The starting design is a 115-residue nanobody (VHH) directed against the protein GrpE from Eubacteriales.

GrpE sequence: MENNTPVDKNKEISQETFEPALEKKAEEGTKTEEITEKGETTEMVNIEELKRQYDEQLKRSDEYYQRLIRMQADFENYRRRVGKEKEELLKFAAEDLIVKLLPVLDNFERALVAPNEDNQNTSKFKEGIEMIYRQFIDVLVKEGLSIIPTVGQQFDPVNHEVILQEEIEGQPDNNIIEELRRGYFFKGKVIRPAWVKVARSGKS

Starting nanobody sequence: QVQLVESGGGLVQAGGSLRLSCAASGFTSRNDAMAWYRQAPGKEREWVAAIDTKSNNTKYADSVKGRFTISRDNAKNTVYLQMNSLKPEDTAVYYCYVQLFLNYWGQGTQVTVSA

The nanobody meets GrpE with its CDR3 loop and one face of its framework. In CDR3, F101 lies against a largely hydrophobic patch of the target formed by I137, V141, L145, I147 and Y184, while L102 rests on E109, L112 and Y133. Q99 hydrogen bonds to the target's T150 and E179, N103 to R182, and Y104 to E130. Binder residues Y37 and Y97 cover the target's V151, and W47 and D62 meet the loop around P172.

All structures and effects described here come from computation rather than experiment. Numbering is sequential along each chain, with no antibody scheme; residues mentioned with numbers up to 104 are the nanobody's, and those from 109 upward are GrpE's. Each mutant is compared with the parent sequence, the best design up to that point.

## Mutant 1

The edits Y to F at position 97, Q to E at 99, L to I at 102 and Y to D at 104 are predicted to destabilize the complex severely. No reliable pose emerges, so the new contacts are unknown. Acids at 99 and 104 replace hydrogen-bond partners of the target's E179 and E130, which could cause repulsion, although no edit is isolated.

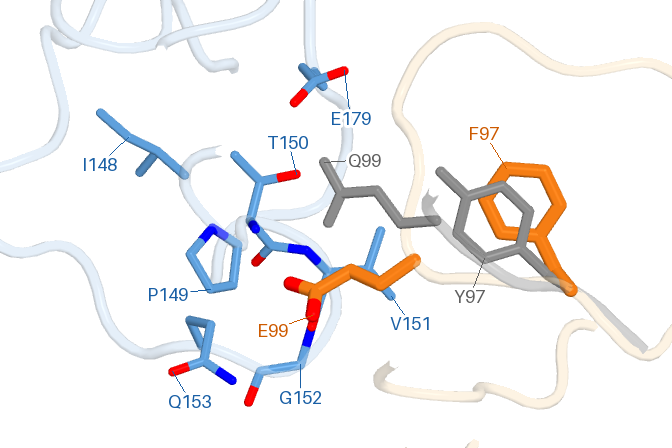
Q to E at 99 and Y to F at 97, laid onto the parent's pose near GrpE T150, V151 and E179, with old side chains gray, new ones orange and target residues blue. Only one of the repeated predictions is pictured each time, with dashes for its possible hydrogen bonds; the text counts only contacts that most of the models share.

## Mutant 2

With G to E at position 26, F to L at 101, L to F at 102 and N to R at 103, predicted affinity falls sharply. The binder cannot be placed with confidence. Leucine may underfill the patch that F101 occupies, and arginine brings a positive charge to a position that hydrogen bonds to the target's R182.

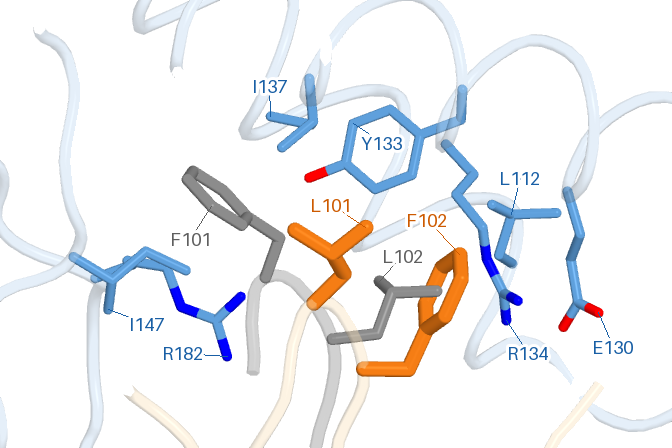
F to L at 101 and L to F at 102, with GrpE L112, Y133 and I137.

## Mutant 3

Combining A to V at position 35 with N to F at 103 is expected to reduce affinity greatly. The binding mode becomes uncertain. Phenylalanine cannot reproduce the side-chain hydrogen bond to R182, and valine adds bulk where A35 only grazes V151; either could be responsible.

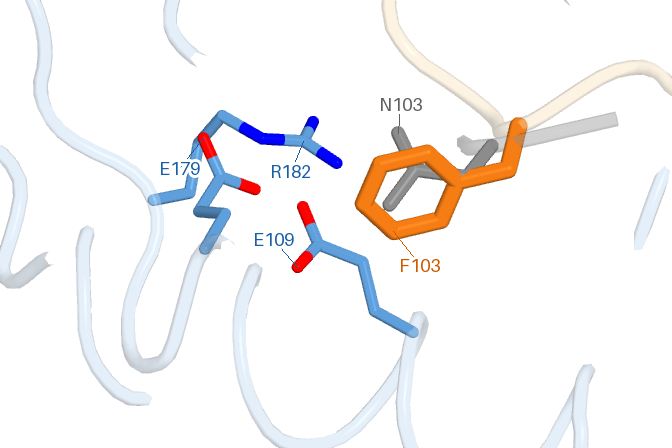
N to F at 103, with GrpE E109, E179 and R182.

## Mutant 4

A to I at position 33 and Q to S at 99 together bring a large fall in predicted affinity. No dependable complex forms in the model. Serine is probably too short to span T150 and E179 as glutamine does, while isoleucine may crowd the space beside V151.

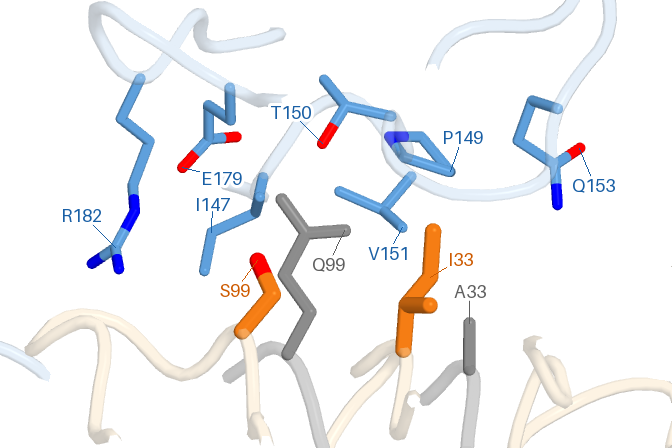
Q to S at 99 and A to I at 33, with GrpE T150, V151 and E179.

## Mutant 5

This mutant carries Y to L at position 97, F to R at 101, N to G at 103 and Y to F at 104, and is predicted to destabilize the complex strongly. Its placement is unresolved. Arginine is a poor chemical match for the hydrophobic patch, and the edits at 103 and 104 remove the groups that bond to R182 and E130.

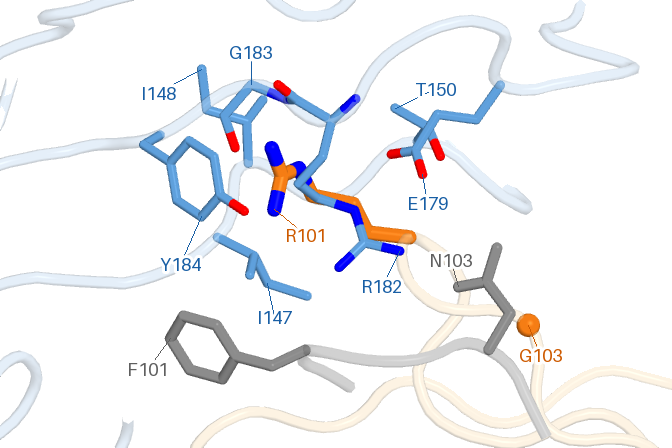
F to R at 101 and N to G at 103, laid onto the parent's pose near GrpE I147, R182 and Y184.

## Mutant 6

After F to M at position 101 and N to W at 103, affinity is expected to be much lower. Again the model settles on no pose. Methionine is hydrophobic but lacks the flat ring that lies against I137 and I147, and tryptophan may be too large for the polar site beside R182.

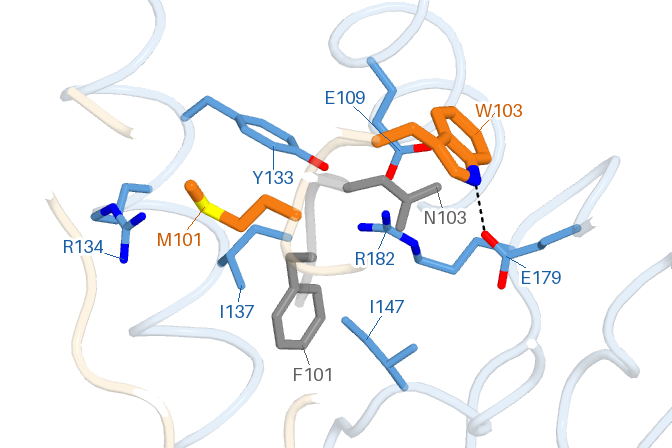
F to M at 101 and N to W at 103, with GrpE I137, I147 and R182.

## Mutant 7

The edits F to I at position 101, L to Y at 102, N to H at 103 and Y to T at 104 lower predicted affinity steeply. Without a trustworthy structure the cause stays open. The shorter side chains at 101 and 104 plausibly fall short of the hydrophobic patch and E130, respectively.

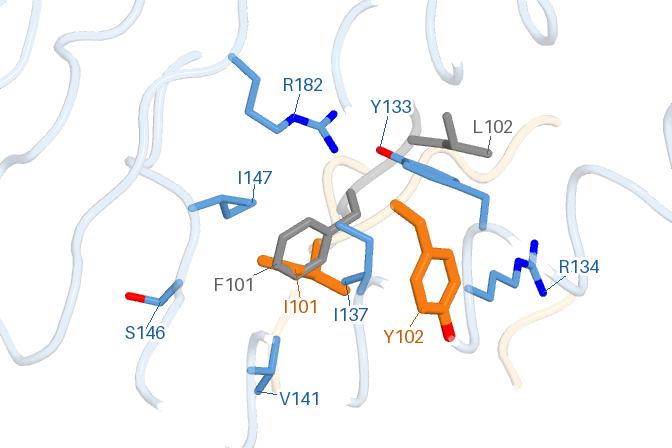
F to I at 101 and L to Y at 102, with GrpE Y133, I137 and V141.

## Mutant 8

A to T at position 33, paired with Q to E at 99, is predicted to stabilize the complex. T33 only brushes V151, as alanine did. E99 keeps the hydrogen bonds to the side chain and backbone of T150, but loses the packing on I147 and P149 and now faces the like charge of E179 without bonding to it. These contacts do not explain the gain. They do show that glutamate can be accommodated here, so it need not be the cause of the loss in mutant 1. Both edits enter the parent sequence.

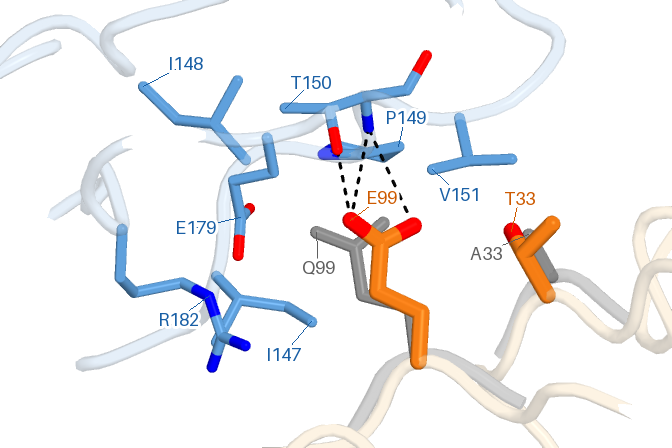
Q to E at 99 and A to T at 33, with GrpE T150, V151 and E179.

## Mutant 9

With R to Y at position 30, D to V at 32, D to L at 52 and L to E at 100, predicted affinity rises sharply. The charged residues at 30, 32 and 52 had no stable contact with the target, and each replacement finds one. In CDR1, Y30 packs against I137, D138 and V141 and hydrogen bonds to D138, while V32 lies on I147 and P149. In CDR2, L52 covers P149 and Q153.

E100 retains the backbone hydrogen bond to R182 and adds a salt bridge to R134. Nearby, E99 regains P149 and F101 packs on Y133, although G26 loses a backbone hydrogen bond to R134. The gain probably reflects wider burial of nonpolar surface together with the new charge pair, but it cannot be divided among the edits. All four are carried forward.

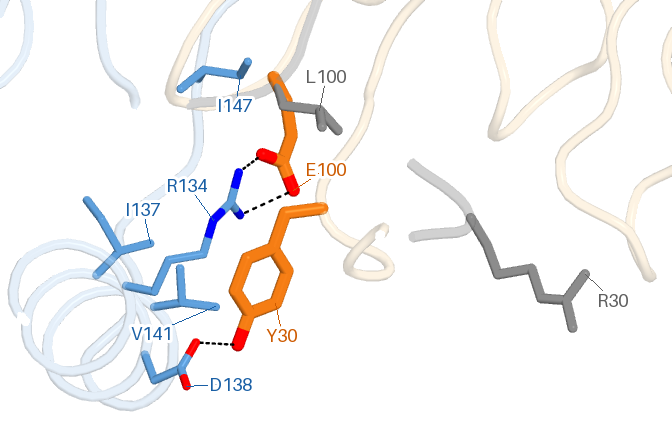
L to E at 100 and R to Y at 30, with GrpE R134, I137, D138 and V141.

## Mutant 10

Shortening two side chains, L to A at position 102 and Y to L at 104, is expected to reduce affinity drastically. No credible pose remains. In the parent sequence, L102 packs against E109, L112, E130 and Y133, and Y104 hydrogen bonds to E130 and R134, so the pair likely weakens the hold on this helical surface.

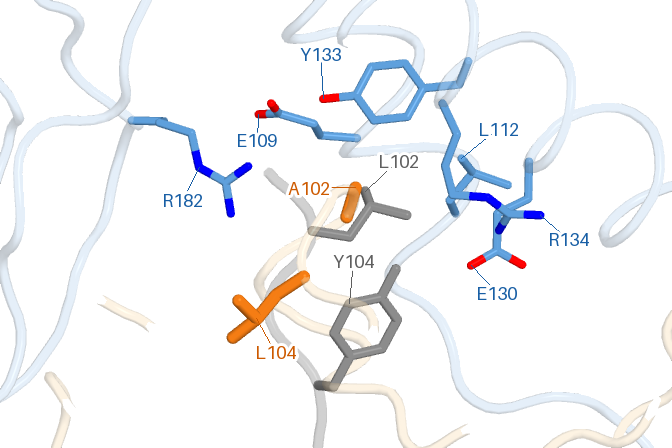
L to A at 102 and Y to L at 104, with GrpE L112, E130, Y133 and R134.

## Mutant 11

E to Q at position 99 and L to I at 102 are together expected to enhance affinity. The restored glutamine hydrogen bonds to E179 in place of the like-charge approach, keeps its bonds to T150, and adds one to the backbone of I148. An amide can donate hydrogen bonds as well as accept them, which suits this site. I102 keeps L112 and Y133 but leaves the acidic E109 and E130. Elsewhere, W47 gains I177 and F101 loses S146. Relief of repulsion is a plausible explanation, though isoleucine may contribute. This mutant becomes the parent sequence.

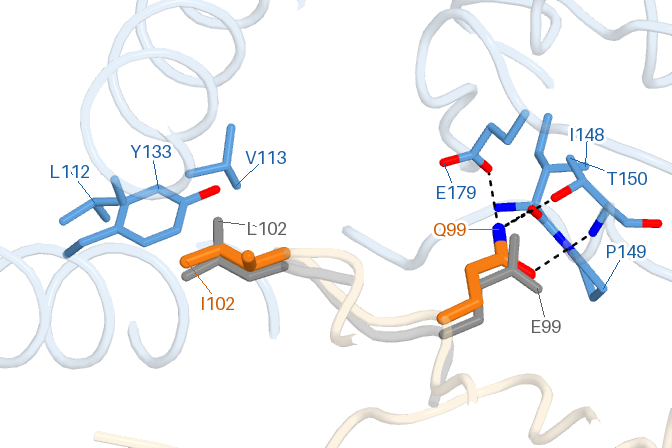
E to Q at 99 and L to I at 102, with GrpE L112, Y133, T150 and E179.

## Mutant 12

The pair Y to L at position 30 and E to D at 100 is predicted to destabilize the complex. L30 reaches only V141, giving up I137 and the hydrogen bond to D138. D100 keeps the backbone bond to R182 but forms no salt bridge with R134, presumably because it is one methylene shorter. Q99 also slips off P149. Both sites appear to depend on reach as well as chemical class.

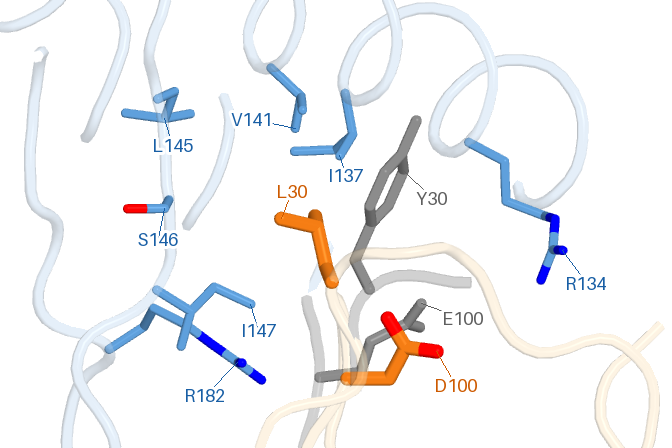
Y to L at 30 and E to D at 100, with GrpE R134, I137 and V141.

## Mutant 13

When L to V at position 52 accompanies N to L at 103, predicted affinity falls. The smaller valine loses P149 and only skims Q153. L103 rests against R182 but cannot make the hydrogen bonds that asparagine now forms with both E179 and R182, so a nonpolar group probably suits this charged site poorly. W47 also loses I177.

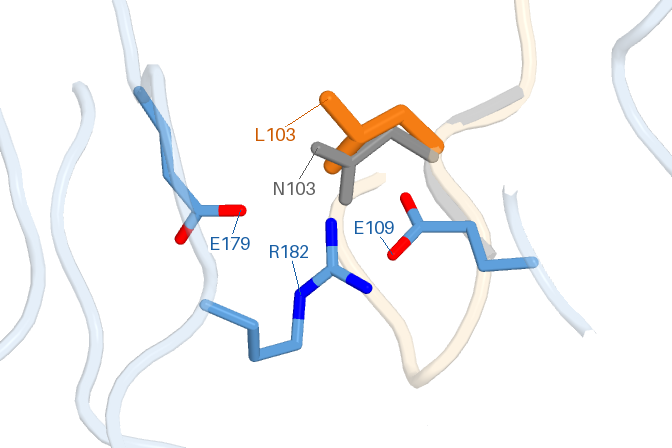
N to L at 103, with GrpE E109, E179 and R182.

## Mutant 14

I to R at position 102 with N to S at 103 is expected to reduce affinity. R102 still packs on L112 and Y133 and adds a salt bridge to E130, while S103 bonds to R182 but not to E179. F101 trades its packing on Y133 for S146, and Q99 loses P149. The new charge pair apparently fails to offset these losses.

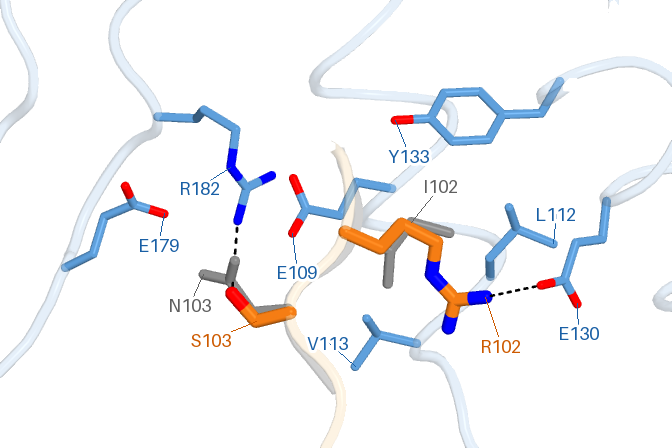
I to R at 102 and N to S at 103, with GrpE E130, Y133, E179 and R182.

## Mutant 15

Y to L at position 30, this time with Y to D at 97, produces a steep drop in predicted affinity. The model gives no secure pose. Since L30 still allowed one in mutant 12, suspicion falls on D97, which puts a charge where an aromatic ring covered the hydrophobic V151.

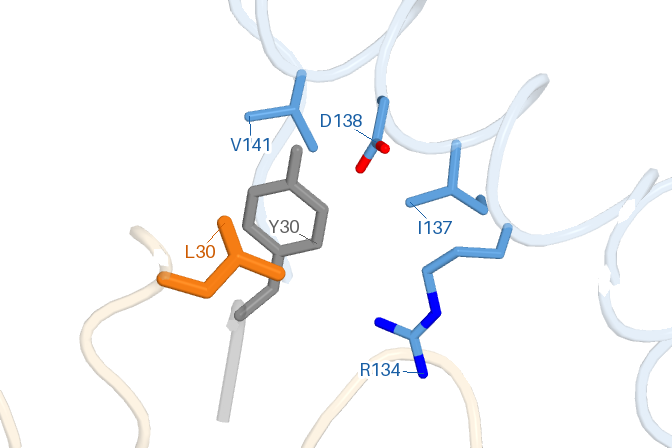
Y to L at 30, with GrpE I137, D138 and V141.

## Mutant 16

The edits A to F at position 35, A to G at 50, L to F at 52 and I to L at 102 are predicted to destabilize the complex greatly. The binder's position is left undefined. Leucine at 102 was accommodated in earlier parent sequences, so the likelier cause is the reshaping opposite P149 to Q153, where two new rings may not fit.

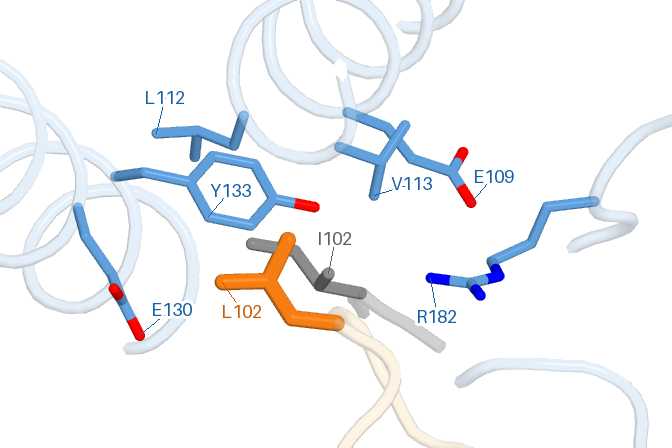
I to L at 102, with GrpE E109, L112 and Y133.

## Mutant 17

With V to L at position 32, E to I at 100, F to L at 101 and N to D at 103, expected affinity is far lower. No convincing arrangement is found. The edits remove the acid that pairs with R134 and the ring on the hydrophobic patch, and introduce a negative charge next to E179; any of these could contribute.

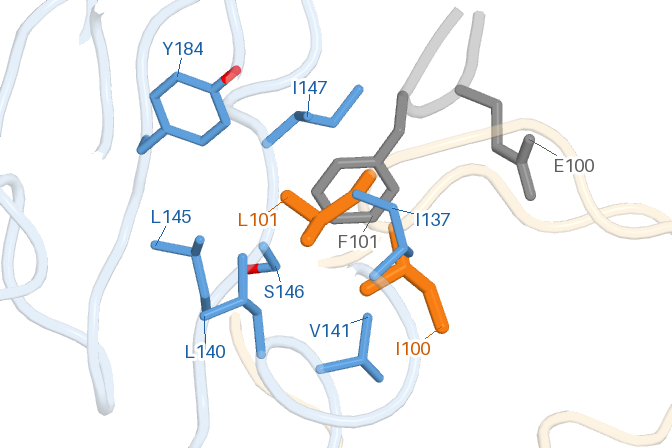
F to L at 101 and E to I at 100, with GrpE I137, V141, L145 and I147.

## Mutant 18

Y to E at position 30 and F to E at 101 cause predicted affinity to fall markedly. E30 makes no lasting contact. E101 keeps the backbone bond to R182, touches I137 and forms a salt bridge with R134, but it approaches the like charge of D138 and abandons V141, L145, I147 and Y184. V32 loses I147 and P149, and L52 loses P149. A salt bridge seems a poor exchange for so much hydrophobic packing.

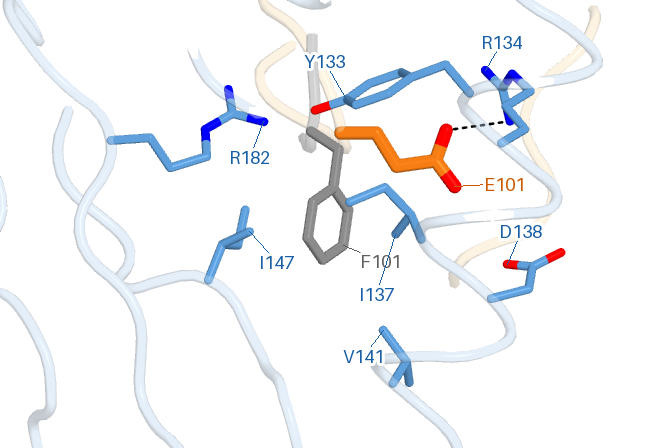
F to E at 101, with GrpE R134, I137, D138 and I147.

## The resulting design

The best design overall is mutant 11, which has a confidently modelled interface and a much higher predicted affinity than the starting design. It carries R to Y at position 30, D to V at 32, A to T at 33, D to L at 52, L to E at 100 and L to I at 102.

Final nanobody sequence: QVQLVESGGGLVQAGGSLRLSCAASGFTSYNVTMAWYRQAPGKEREWVAAILTKSNNTKYADSVKGRFTISRDNAKNTVYLQMNSLKPEDTAVYYCYVQEFINYWGQGTQVTVSA

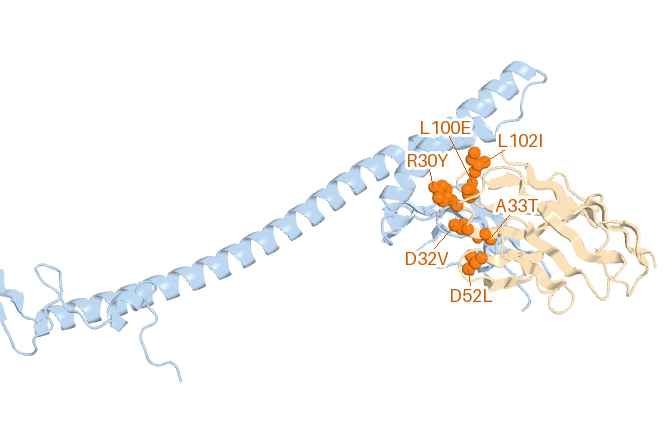
The whole final complex, with GrpE pale blue, the nanobody pale orange and side chains that differ from the start as orange spheres.

The predictions favor a binder that covers GrpE's hydrophobic surface from I137 to V151. This means phenylalanine at 101, tyrosine at 30 to reach both I137 and D138, valine at 32 and leucine at 52 around P149, and tyrosine at 97 over V151. An aliphatic residue such as isoleucine at 102 serves L112 and Y133. Around this core, they favor polar side chains of matching length: glutamine at 99 for T150 and E179, glutamate at 100 for R134, asparagine at 103 for E179 and R182, and tyrosine at 104 for E130 and R134.

Because edits always came in groups, these preferences are inferences. Still, every mutant that replaces F101 or N103 is predicted to bind less well, as is every one that enlarges A35. The predictions argue against putting charges on the hydrophobic surface, shortening side chains that only just reach their partners, and trading established packing for an extra salt bridge.